# Fitting a nanobody to phosphoglycerate mutase

How can one protein grip a surface that mixes exposed backbone, charged side chains and small oily patches? Polar groups give up water when they are covered and need new partners, while nonpolar groups need a close fit. That is the problem at this site on phosphoglycerate mutase from Alphaproteobacteria.

Target: MDMMLEQRVIAGHPIFLVRHGQTEWNVAARCQGQLDSDLTERGRAQADQVGVILKRLMADIPEWRDKVRLVSSPLGRTQETTRIINRHLDLPVTLDARLAEVSFGDWEGMTRAEIEAANPWLADHGPHGWQFHAPNGERYAGVRDRLLAFVAEVDRPTIAISHGMSGRILRAHYAGLDQETACRLPVPQDRVFRLSRAGVEEVA

Starting nanobody: QVQLQESGGGLVQPGGSLRLSCAASGDIFSILKMGWYRQSPGKQRELVATIVSSGDTGHVYSVKGRFTISRENAKNAWYLQMNSLKPEDTGVYYCHAVVRGSPPSWGQGTQVTVSS

The predicted pose of the binder on its target:
């Protein structure tokens, strides 16, 4: 028996993955999981730019226009990003909690420096992935599992509005990357990633 | 060491209000962040709101506009004002502190029940 290549959960249709626009806590470098802060003016501009990109994409592939779904994380910053994007697309919006950001539990709202004051051992940890040590937070595999449950239900081309770390996890899954590498992926707020059997591609 | 004591829970009708209080004692100047967690029946404990030492606050989206965390420095007390309560807000509410150089501190919890 050959070593079965366990097929990664890959949707039969493309997913166009978007991170919400910049927030006040992004600017303040505060750990932001399921607690919310408002989009900045730059964050709103980033969301508008993504709307332009997605409108162009739909115009370039007309058969998808009648089939595409717009799905958003239920968090406030993603709903506001989606509202701005949707000025360009005018699509029905579905909320899906499986697209929510990783919960960072006890560390939400704190800067890394504040967290280190409570957890001196963190000073020796590198700059990536430290957030998964948060007490009462989610762990990488658990978030991956809920994201893959969403992927398994994708039955048409789907625009998915999500977050930084959740987005890394999903992109890493599609690209076959391990957790350490996933945590190093860039998380632009004005770009769209196409996820498909061909892997991960930045669109525009 | 920081000790936390909650009060203010109870039974309330949908649409009603409650104010939870958390009194802190001990090494209160080591507190870096205060927060409220809740545990609904059959669910894991979840963060509801936080206030950091600078005064910045955060709330989960499901309670935004309905719940407000605040502090009263003169009394070493923190509050969670809960308005427009819904049955899904039912649970045990815990005050929680992130403390410099030590494990976090928890209160004993106070029951909030929202039912008609």
């Amino acid at each position: 028996m050959d070593m079965m290549l366990e097929q990664r959960v890959i949707a039969g249709h493309p997913i166009f993955l978007v991170r919400h626009g910049q927030t006040e806590w992004n600017v303040a470098a505060r750990c932001q999981g399921q607690l919310d802060s408002d989009l900045t003016e730059r964050g709103r501009a980033q969301a508008d730019q993504v709307g332009v990109i997605l409108k162009r994409l739909m115009a370039d592939i007309p058969e998808w226009r009648d089939k595409v779904r717009l799905v958003s994380s239920p968090l406030g910053r993603t709903q506001e990003t989606t509202r701005i994007i949707n000025r360009h697309l005018d699509l029905p919006v579905t909320l899906d909690a499986r697209l929510a950001e990783v919960s960072f539990g006890d560390w939400e709202g704190m800067t890394r420096a504040e967290i280190e004051a409570a957890n001196p051992w963190l000073a020796d940890h590198g700059p990536h992935g430290w957030q998964f040590h948060a007490p009462n937070g989610e762990r990488y595999a658990g978030v991956r599992d809920r994201l893959l449950a969403f992927v398994a239900e994708v039955d048409r081309p789907t625009i998915a509005i999500s977050h930084g770390m959740s987005g890394r996890i999903l992109r890493a899954h599609y690209a076959g990357l391990d957790q350490e590498t996933a945590c190093r992926l860039p998380v632009p707020q004005d770009r769209v990633f196409r996820l498909s059997r061909a892997g991960v591609e930045e669109v525009a | 060491q920081v000790q936390l004591q909650e009060s203010g829970g109870g039974l309330v009708q949908p649409g009603g209000s409650l104010r939870l209080s958390c009194a802190a004692s001990g090494d209160i100047f080591s507190i870096l962040k205060m927060g409220w967690y809740r545990q609904s029946p059959g669910k894991q404990r979840e963060l509801v709101a936080t206030i950091v030492s600078s005064g910045d606050t955060g709330h989960v989206y499901s309670v935004k506009g309905r719940f407000t965390i605040s502090r009263e420095n003169a009394k070493n007390a923190w509050y969670l004002q809960m308005n427009s309560l819904k049955p899904e807000d039912t649970g045990v509410y815990y005050c929680h502190a992130v403390v410099r150089g030590s494990p976090p501190s928890w209160g004993q919890g106070t029951q909030v029940t929202v039912s008609s």

Every structure here is computed, and every verdict on binding comes from a prediction about the interface, not a measurement. Numbering runs sequentially along each chain and follows no antibody scheme. Each round changes the incumbent, the best nanobody so far, and is judged against it.

## Round 1

What happens on changing leucine 32 to proline in the first binding loop, CDR1, and histidine 96 to isoleucine in CDR3?

Prediction: Binding is greatly reduced, so the incumbent stays. Leu32 rests on the target's helical Ala117 and Ala118, whereas proline lies against target Met110. Isoleucine cannot reproduce the hydrogen bond from His96 to target Asp106. Either loss could matter.

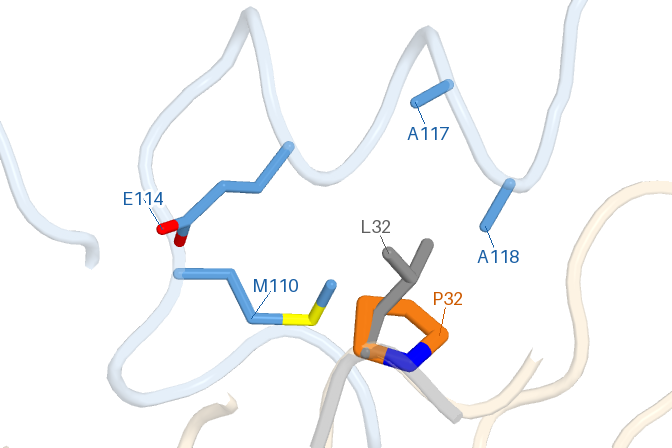
Leucine 32 to proline near Met110, Ala117 and Ala118, with the old side chain gray, the new one orange and target residues blue. Only one of the repeated predictions is pictured each time, with dashes for its possible hydrogen bonds; a bond that most other predictions lack is treated as absent in the text.

## Round 2

What follows from aspartate 56 to serine in CDR2, with serine 102 to aspartate in CDR3?

Prediction: Binding is essentially unchanged, and neither change is kept. Position 56 trades a salt bridge with target Arg30 for a hydrogen bond to target Trp25, perhaps an even exchange. Position 102 loses only a faint contact.

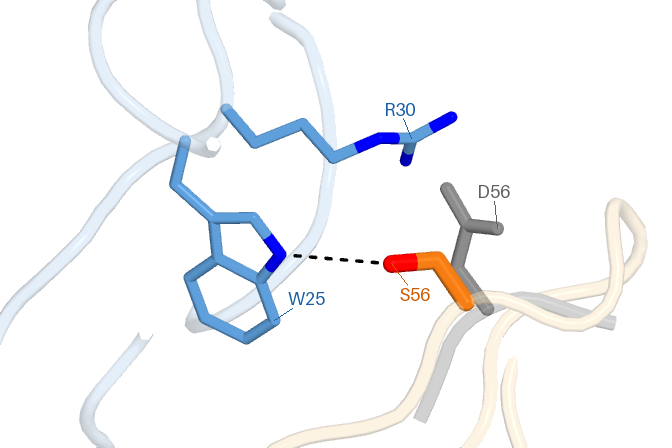
Aspartate 56 to serine beside target Trp25 and Arg30.

## Round 3

How does the design respond to lysine 33 to arginine in CDR1 and serine 54 to aspartate in CDR2?

Prediction: The pair improves binding and enters the incumbent. Lys33 hydrogen-bonds to the backbone of target Asp106 and Glu108. Arginine, with more donor groups, keeps those bonds and also reaches target Gly105. Asp54 turns a glancing contact with target Arg30 into a salt bridge. Both are plausible contributors.

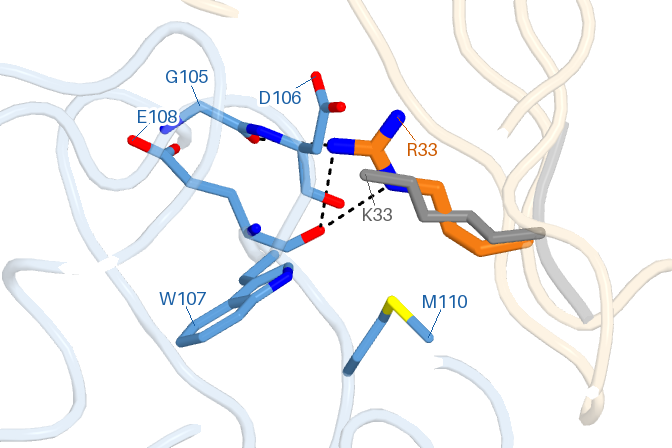
Lysine 33 to arginine against target Gly105, Asp106, Glu108 and Met110.

## Round 4

What about arginine 33 to tyrosine, together with serine 102 to tyrosine?

Prediction: Binding falls sharply, and both are discarded. The model finds no reliable placement for this nanobody, so its contacts cannot be read. Tyrosine's single hydroxyl probably cannot replace arginine's bonds to the target backbone, though Tyr102 may also contribute.

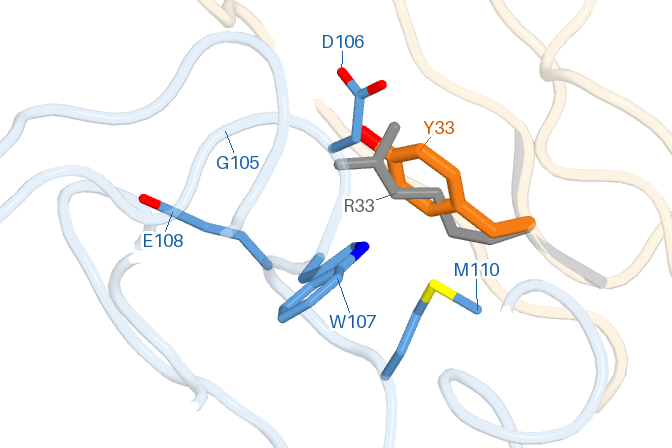
Arginine 33 to tyrosine, laid onto the incumbent's pose near target Gly105, Asp106 and Glu108.

## Round 5

Where do serine 53 to aspartate and aspartate 54 to glutamine, both in CDR2, lead?

Prediction: Binding stays about level, and the incumbent remains. Gln54 gives up the salt bridge to target Arg30 and hydrogen-bonds to target Glu114, while Asp53 finds no lasting partner. That salt bridge therefore seems replaceable.

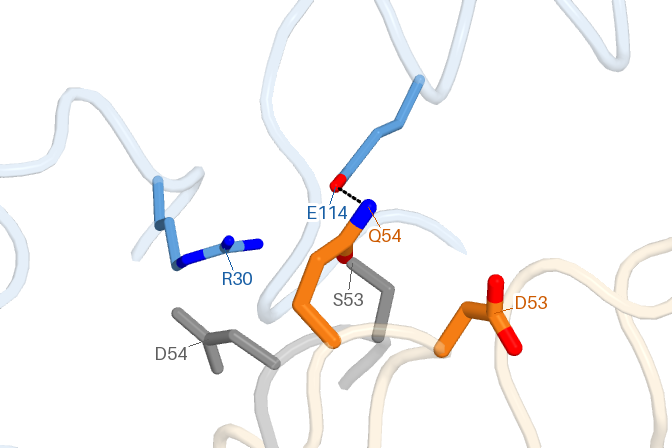
Serine 53 to aspartate and aspartate 54 to glutamine near target Arg30 and Glu114.

## Round 6

What is the effect of valine 52 to leucine and serine 53 to glutamine in the same loop?

Prediction: Binding hardly moves, so neither is adopted. Leucine keeps valine's contact with target Gly109 and adds target Arg30. Gln53 loses serine's light touch on target Glu114. The extra packing brings no evident net gain.

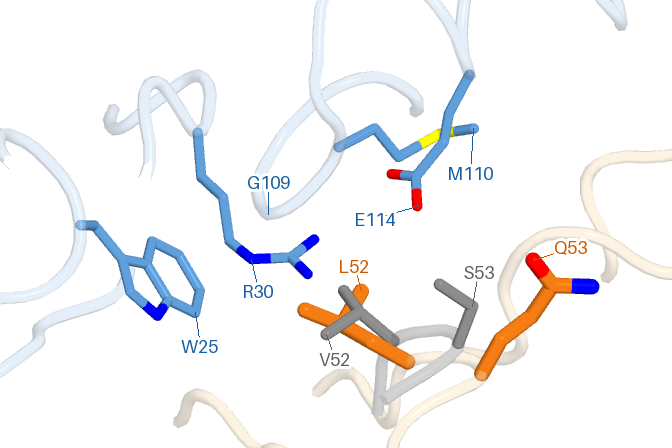
Valine 52 to leucine and serine 53 to glutamine near target Arg30, Gly109 and Glu114.

## Round 7

How do glycine 58 to tyrosine in CDR2 and valine 98 to threonine in CDR3 fare?

Prediction: They severely impair binding and are dropped. Where glycine only skims the target, tyrosine hydrogen-bonds to its Trp25 and presses on Trp25 and Ser37. However, the nanobody's Asp54 loses its salt bridge, and Thr98 loses valine's contact with target Asp106. The ring may displace CDR2, so new contacts need not be gains.

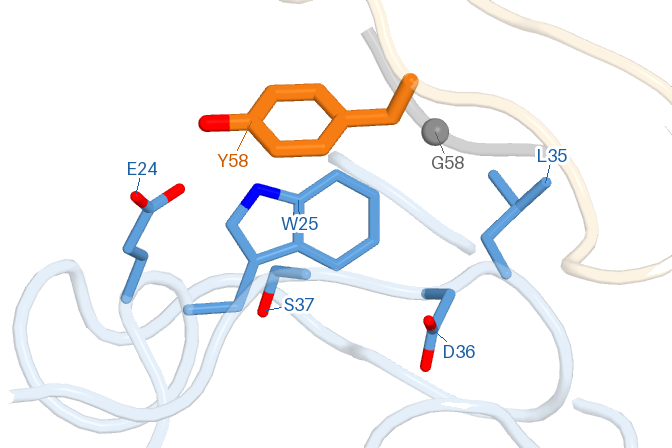
Glycine 58 to tyrosine beside target Trp25, Leu35, Asp36 and Ser37.

## Round 8

What comes of arginine 33 to glycine, with glycine 101 to threonine in CDR3?

Prediction: Binding is far weaker, and the incumbent holds. No convincing complex emerges. Glycine removes the side chain that engages the target's Gly105 to Glu108 loop, and threonine might disturb the backbone hydrogen bond between position 101 and target Ala117.

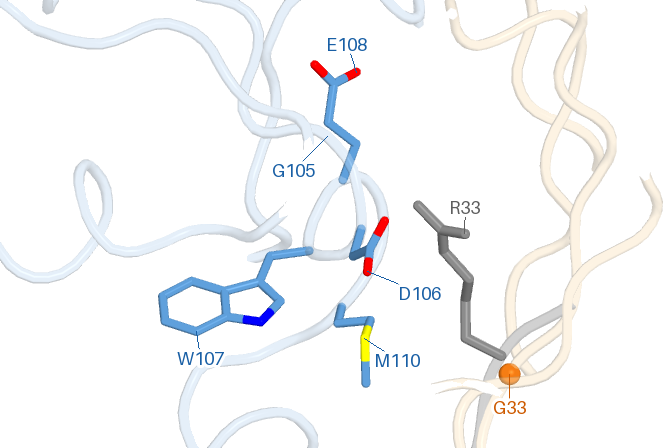
Arginine 33 to glycine, overlaid on the incumbent's pose near target Gly105, Asp106 and Glu108.

## Round 9

What if the changes are leucine 32 to asparagine and histidine 96 to tyrosine?

Prediction: Binding drops steeply, and neither survives. Both new residues lack steady contacts, so leucine's nonpolar packing and histidine's bond to target Asp106 disappear. The nanobody's Arg33 also lets go of target Gly105, suggesting that the disturbance spreads.

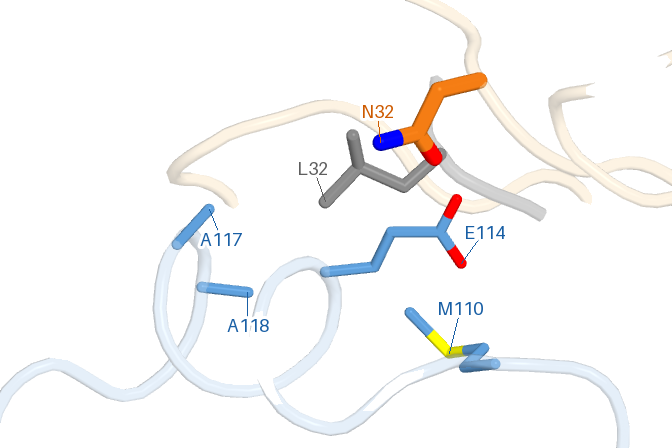
Leucine 32 to asparagine near target Met110, Ala117 and Ala118.

## Round 10

How does arginine 33 to tryptophan perform alongside glycine 58 to histidine?

Prediction: Binding is heavily impaired, and the pair is set aside. The docking is too uncertain to interpret. Tryptophan lacks arginine's charge and multiple donors, while histidine adds bulk close to target Trp25. Either might be responsible.

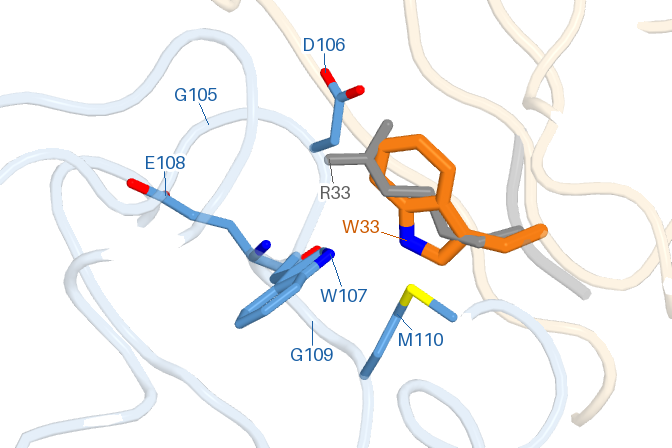
Arginine 33 to tryptophan, placed on the incumbent's pose by the target loop from Gly105 to Met110.

## Round 11

What results from threonine 57 to aspartate and glycine 58 to aspartate in CDR2?

Prediction: A large loss of binding leaves the incumbent in place. The original residues only brush the target, and the variant has no trustworthy pose. Added negative charge near target Asp36 could be repulsive, or the loop may need glycine's small size.

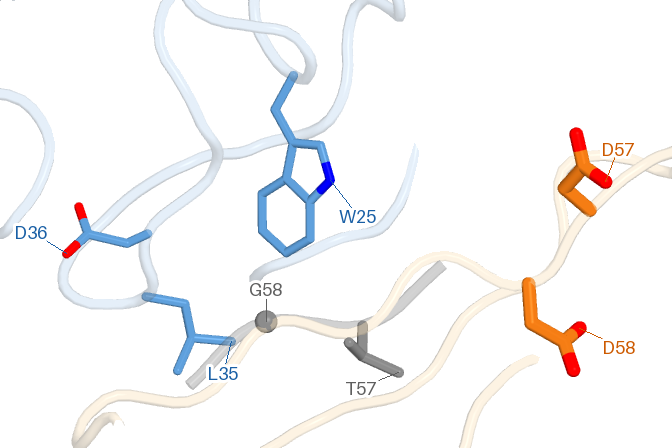
Threonine 57 and glycine 58 to aspartate, laid onto the incumbent's pose near target Trp25, Leu35 and Asp36.

## Round 12

What do threonine 50 to valine in CDR2 and glycine 101 to alanine in CDR3 do?

Prediction: Binding is improved, and both carry forward. Valine keeps threonine's shape and its contact with target Leu35 but swaps a hydroxyl for a methyl, which should suit that oily neighbor. Ala101 retains the backbone bond to target Ala117 and adds packing on target Pro120. Their shares cannot be separated.

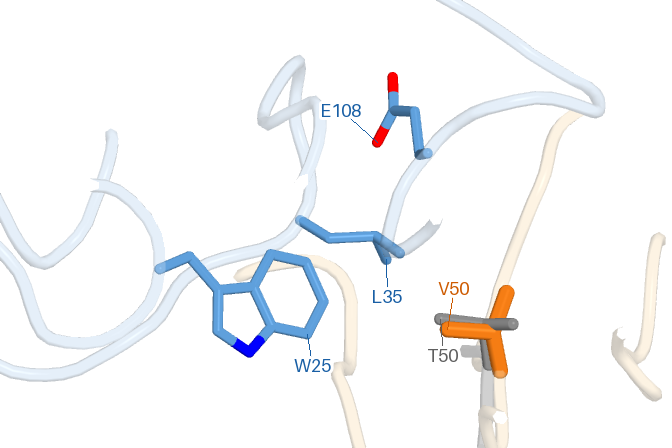
Threonine 50 to valine near target Trp25, Leu35 and Glu108.

## Round 13

What is the outcome of leucine 32 to methionine, with valine 99 to tyrosine in CDR3?

Prediction: Binding is reduced, so both are rejected. Methionine still covers target Ala117 and Ala118 but touches Glu114 in place of Met110. Tyr99, like valine, merely grazes the target, and the nanobody's Arg100 slips off target Ala117. Leucine's branched shape may fit better.

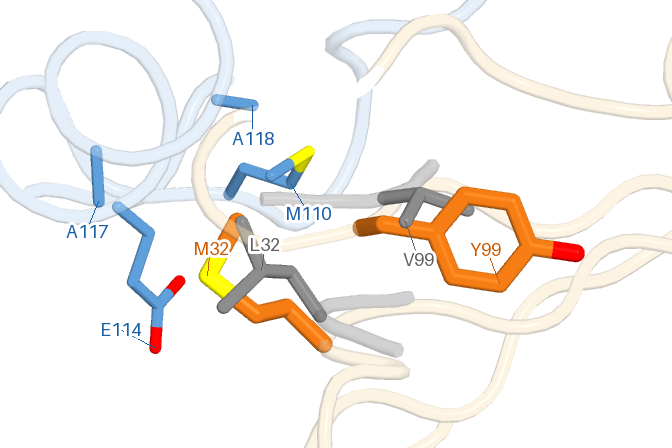
Leucine 32 to methionine and valine 99 to tyrosine near target Met110, Glu114, Ala117 and Ala118.

## Round 14

How do histidine 59 to asparagine in CDR2 and proline 104 to arginine in CDR3 affect the interface?

Prediction: They impair binding and are not kept. Arg104 gains a salt bridge to target Asp106, which proline only skims. Position 59, however, loses its backbone-to-backbone hydrogen bond with target Asp36. That loss, or the removal of proline's rigidity, may outweigh the new charge pair.

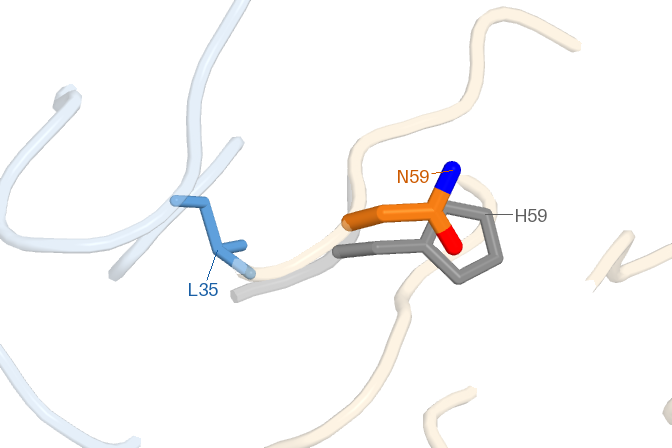
Histidine 59 to asparagine beside target Leu35.

## Round 15

What happens with leucine 32 to asparagine when its partner is threonine 57 to glycine?

Prediction: Binding is much reduced, and the incumbent stands. Asn32 hydrogen-bonds to the backbone of target Glu114 but abandons leucine's nonpolar patch. Position 57 remains marginal, while the nanobody's Val52 loses its packing. A polar bond seems a poor substitute for leucine, although Gly57 may also loosen CDR2.

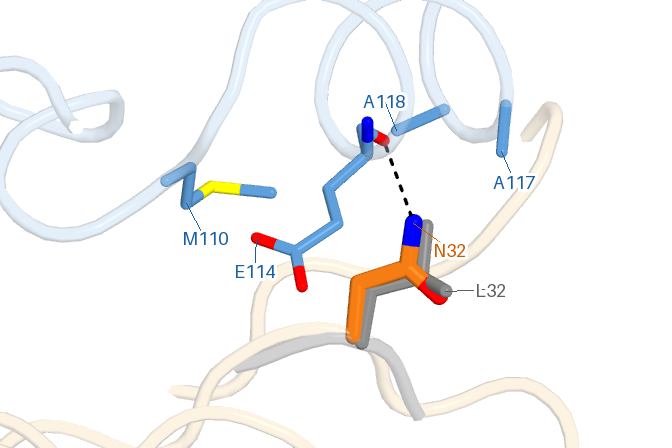
Leucine 32 to asparagine beside target Met110, Glu114, Ala117 and Ala118.

## Round 16

What about leucine 32 to serine and arginine 33 to histidine, neighbors in CDR1?

Prediction: Binding suffers badly, and both are dropped. Ser32 makes no stable contact. His33 still touches target Met110 and bonds to the backbone of target Gly109, but it misses Gly105, Asp106 and Glu108. Both side chains are probably too short for their former jobs.

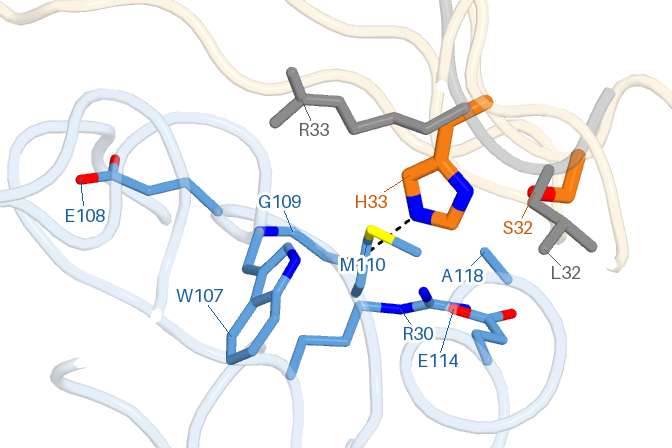
Leucine 32 to serine and arginine 33 to histidine near target Glu108, Gly109, Met110 and Ala118.

## Round 17

What follows from isoleucine 28 to valine in CDR1 and aspartate 56 to valine in CDR2?

Prediction: Binding improves, and the pair joins the incumbent. Position 28 has no steady target contact before or after. Asp56, which in the incumbent hydrogen-bonds to target Trp25, gives way to a valine that packs on both Trp25 and Arg30. Covering that surface with a nonpolar group is the likelier cause, though it is not tested alone.

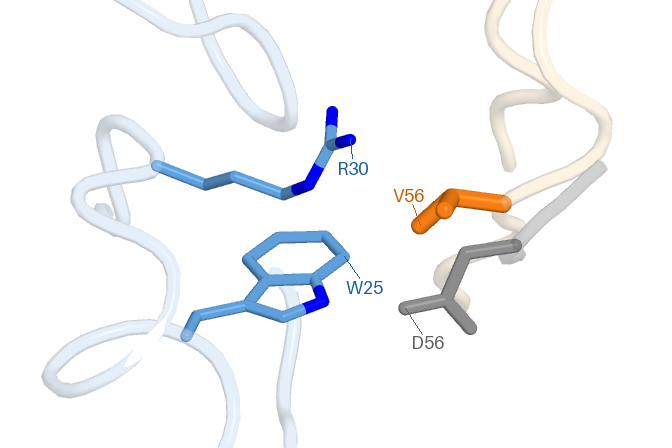
Aspartate 56 to valine against target Trp25 and Arg30.

## The resulting design

The best design combines the changes of rounds 3, 12 and 17. It has a confidently modelled interface and is predicted to bind far better than the start.

Final nanobody: QVQLQESGGGLVQPGGSLRLSCAASGDVFSILRMGWYRQSPGKQRELVAVIVSDGVTGHVYSVKGRFTISRENAKNAWYLQMNSLKPEDTGVYYCHAVVRASPPSWGQGTQVTVSS

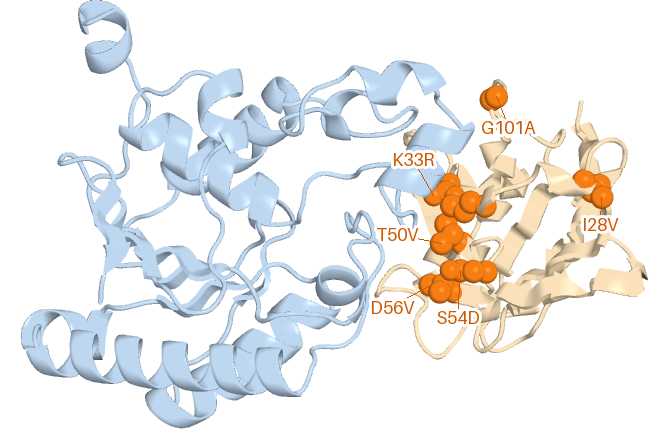
The final complex, with the target pale blue, the nanobody pale orange and side chains that differ from the start as orange spheres.

## What this target wants

The predictions favor hydrogen-bond donors facing the target's Gly105 to Glu108 loop. Nanobody Arg33 addresses its backbone, while His96 and framework Tyr37 bond to target Asp106.

Around that polar center, they favor modest nonpolar side chains: Leu32 on target Ala117 and Ala118, Leu47 and Val50 on target Leu35, Val56 on target Trp25 and Arg30, Val98 on target Met110, and Ala101 on target Pro120. Nanobody positions 59 and 101 supply backbone bonds. Framework Tyr61 packs on target Leu75, and Lys64 pairs with target Asp38, though neither is varied.

Positions 53 and 54 appear tolerant. Since every change comes in a pair, the warnings are inferences: avoid replacing Leu32, especially with a polar residue or proline, putting glycine or a ring at 33, removing His96, or adding a side chain at Gly58.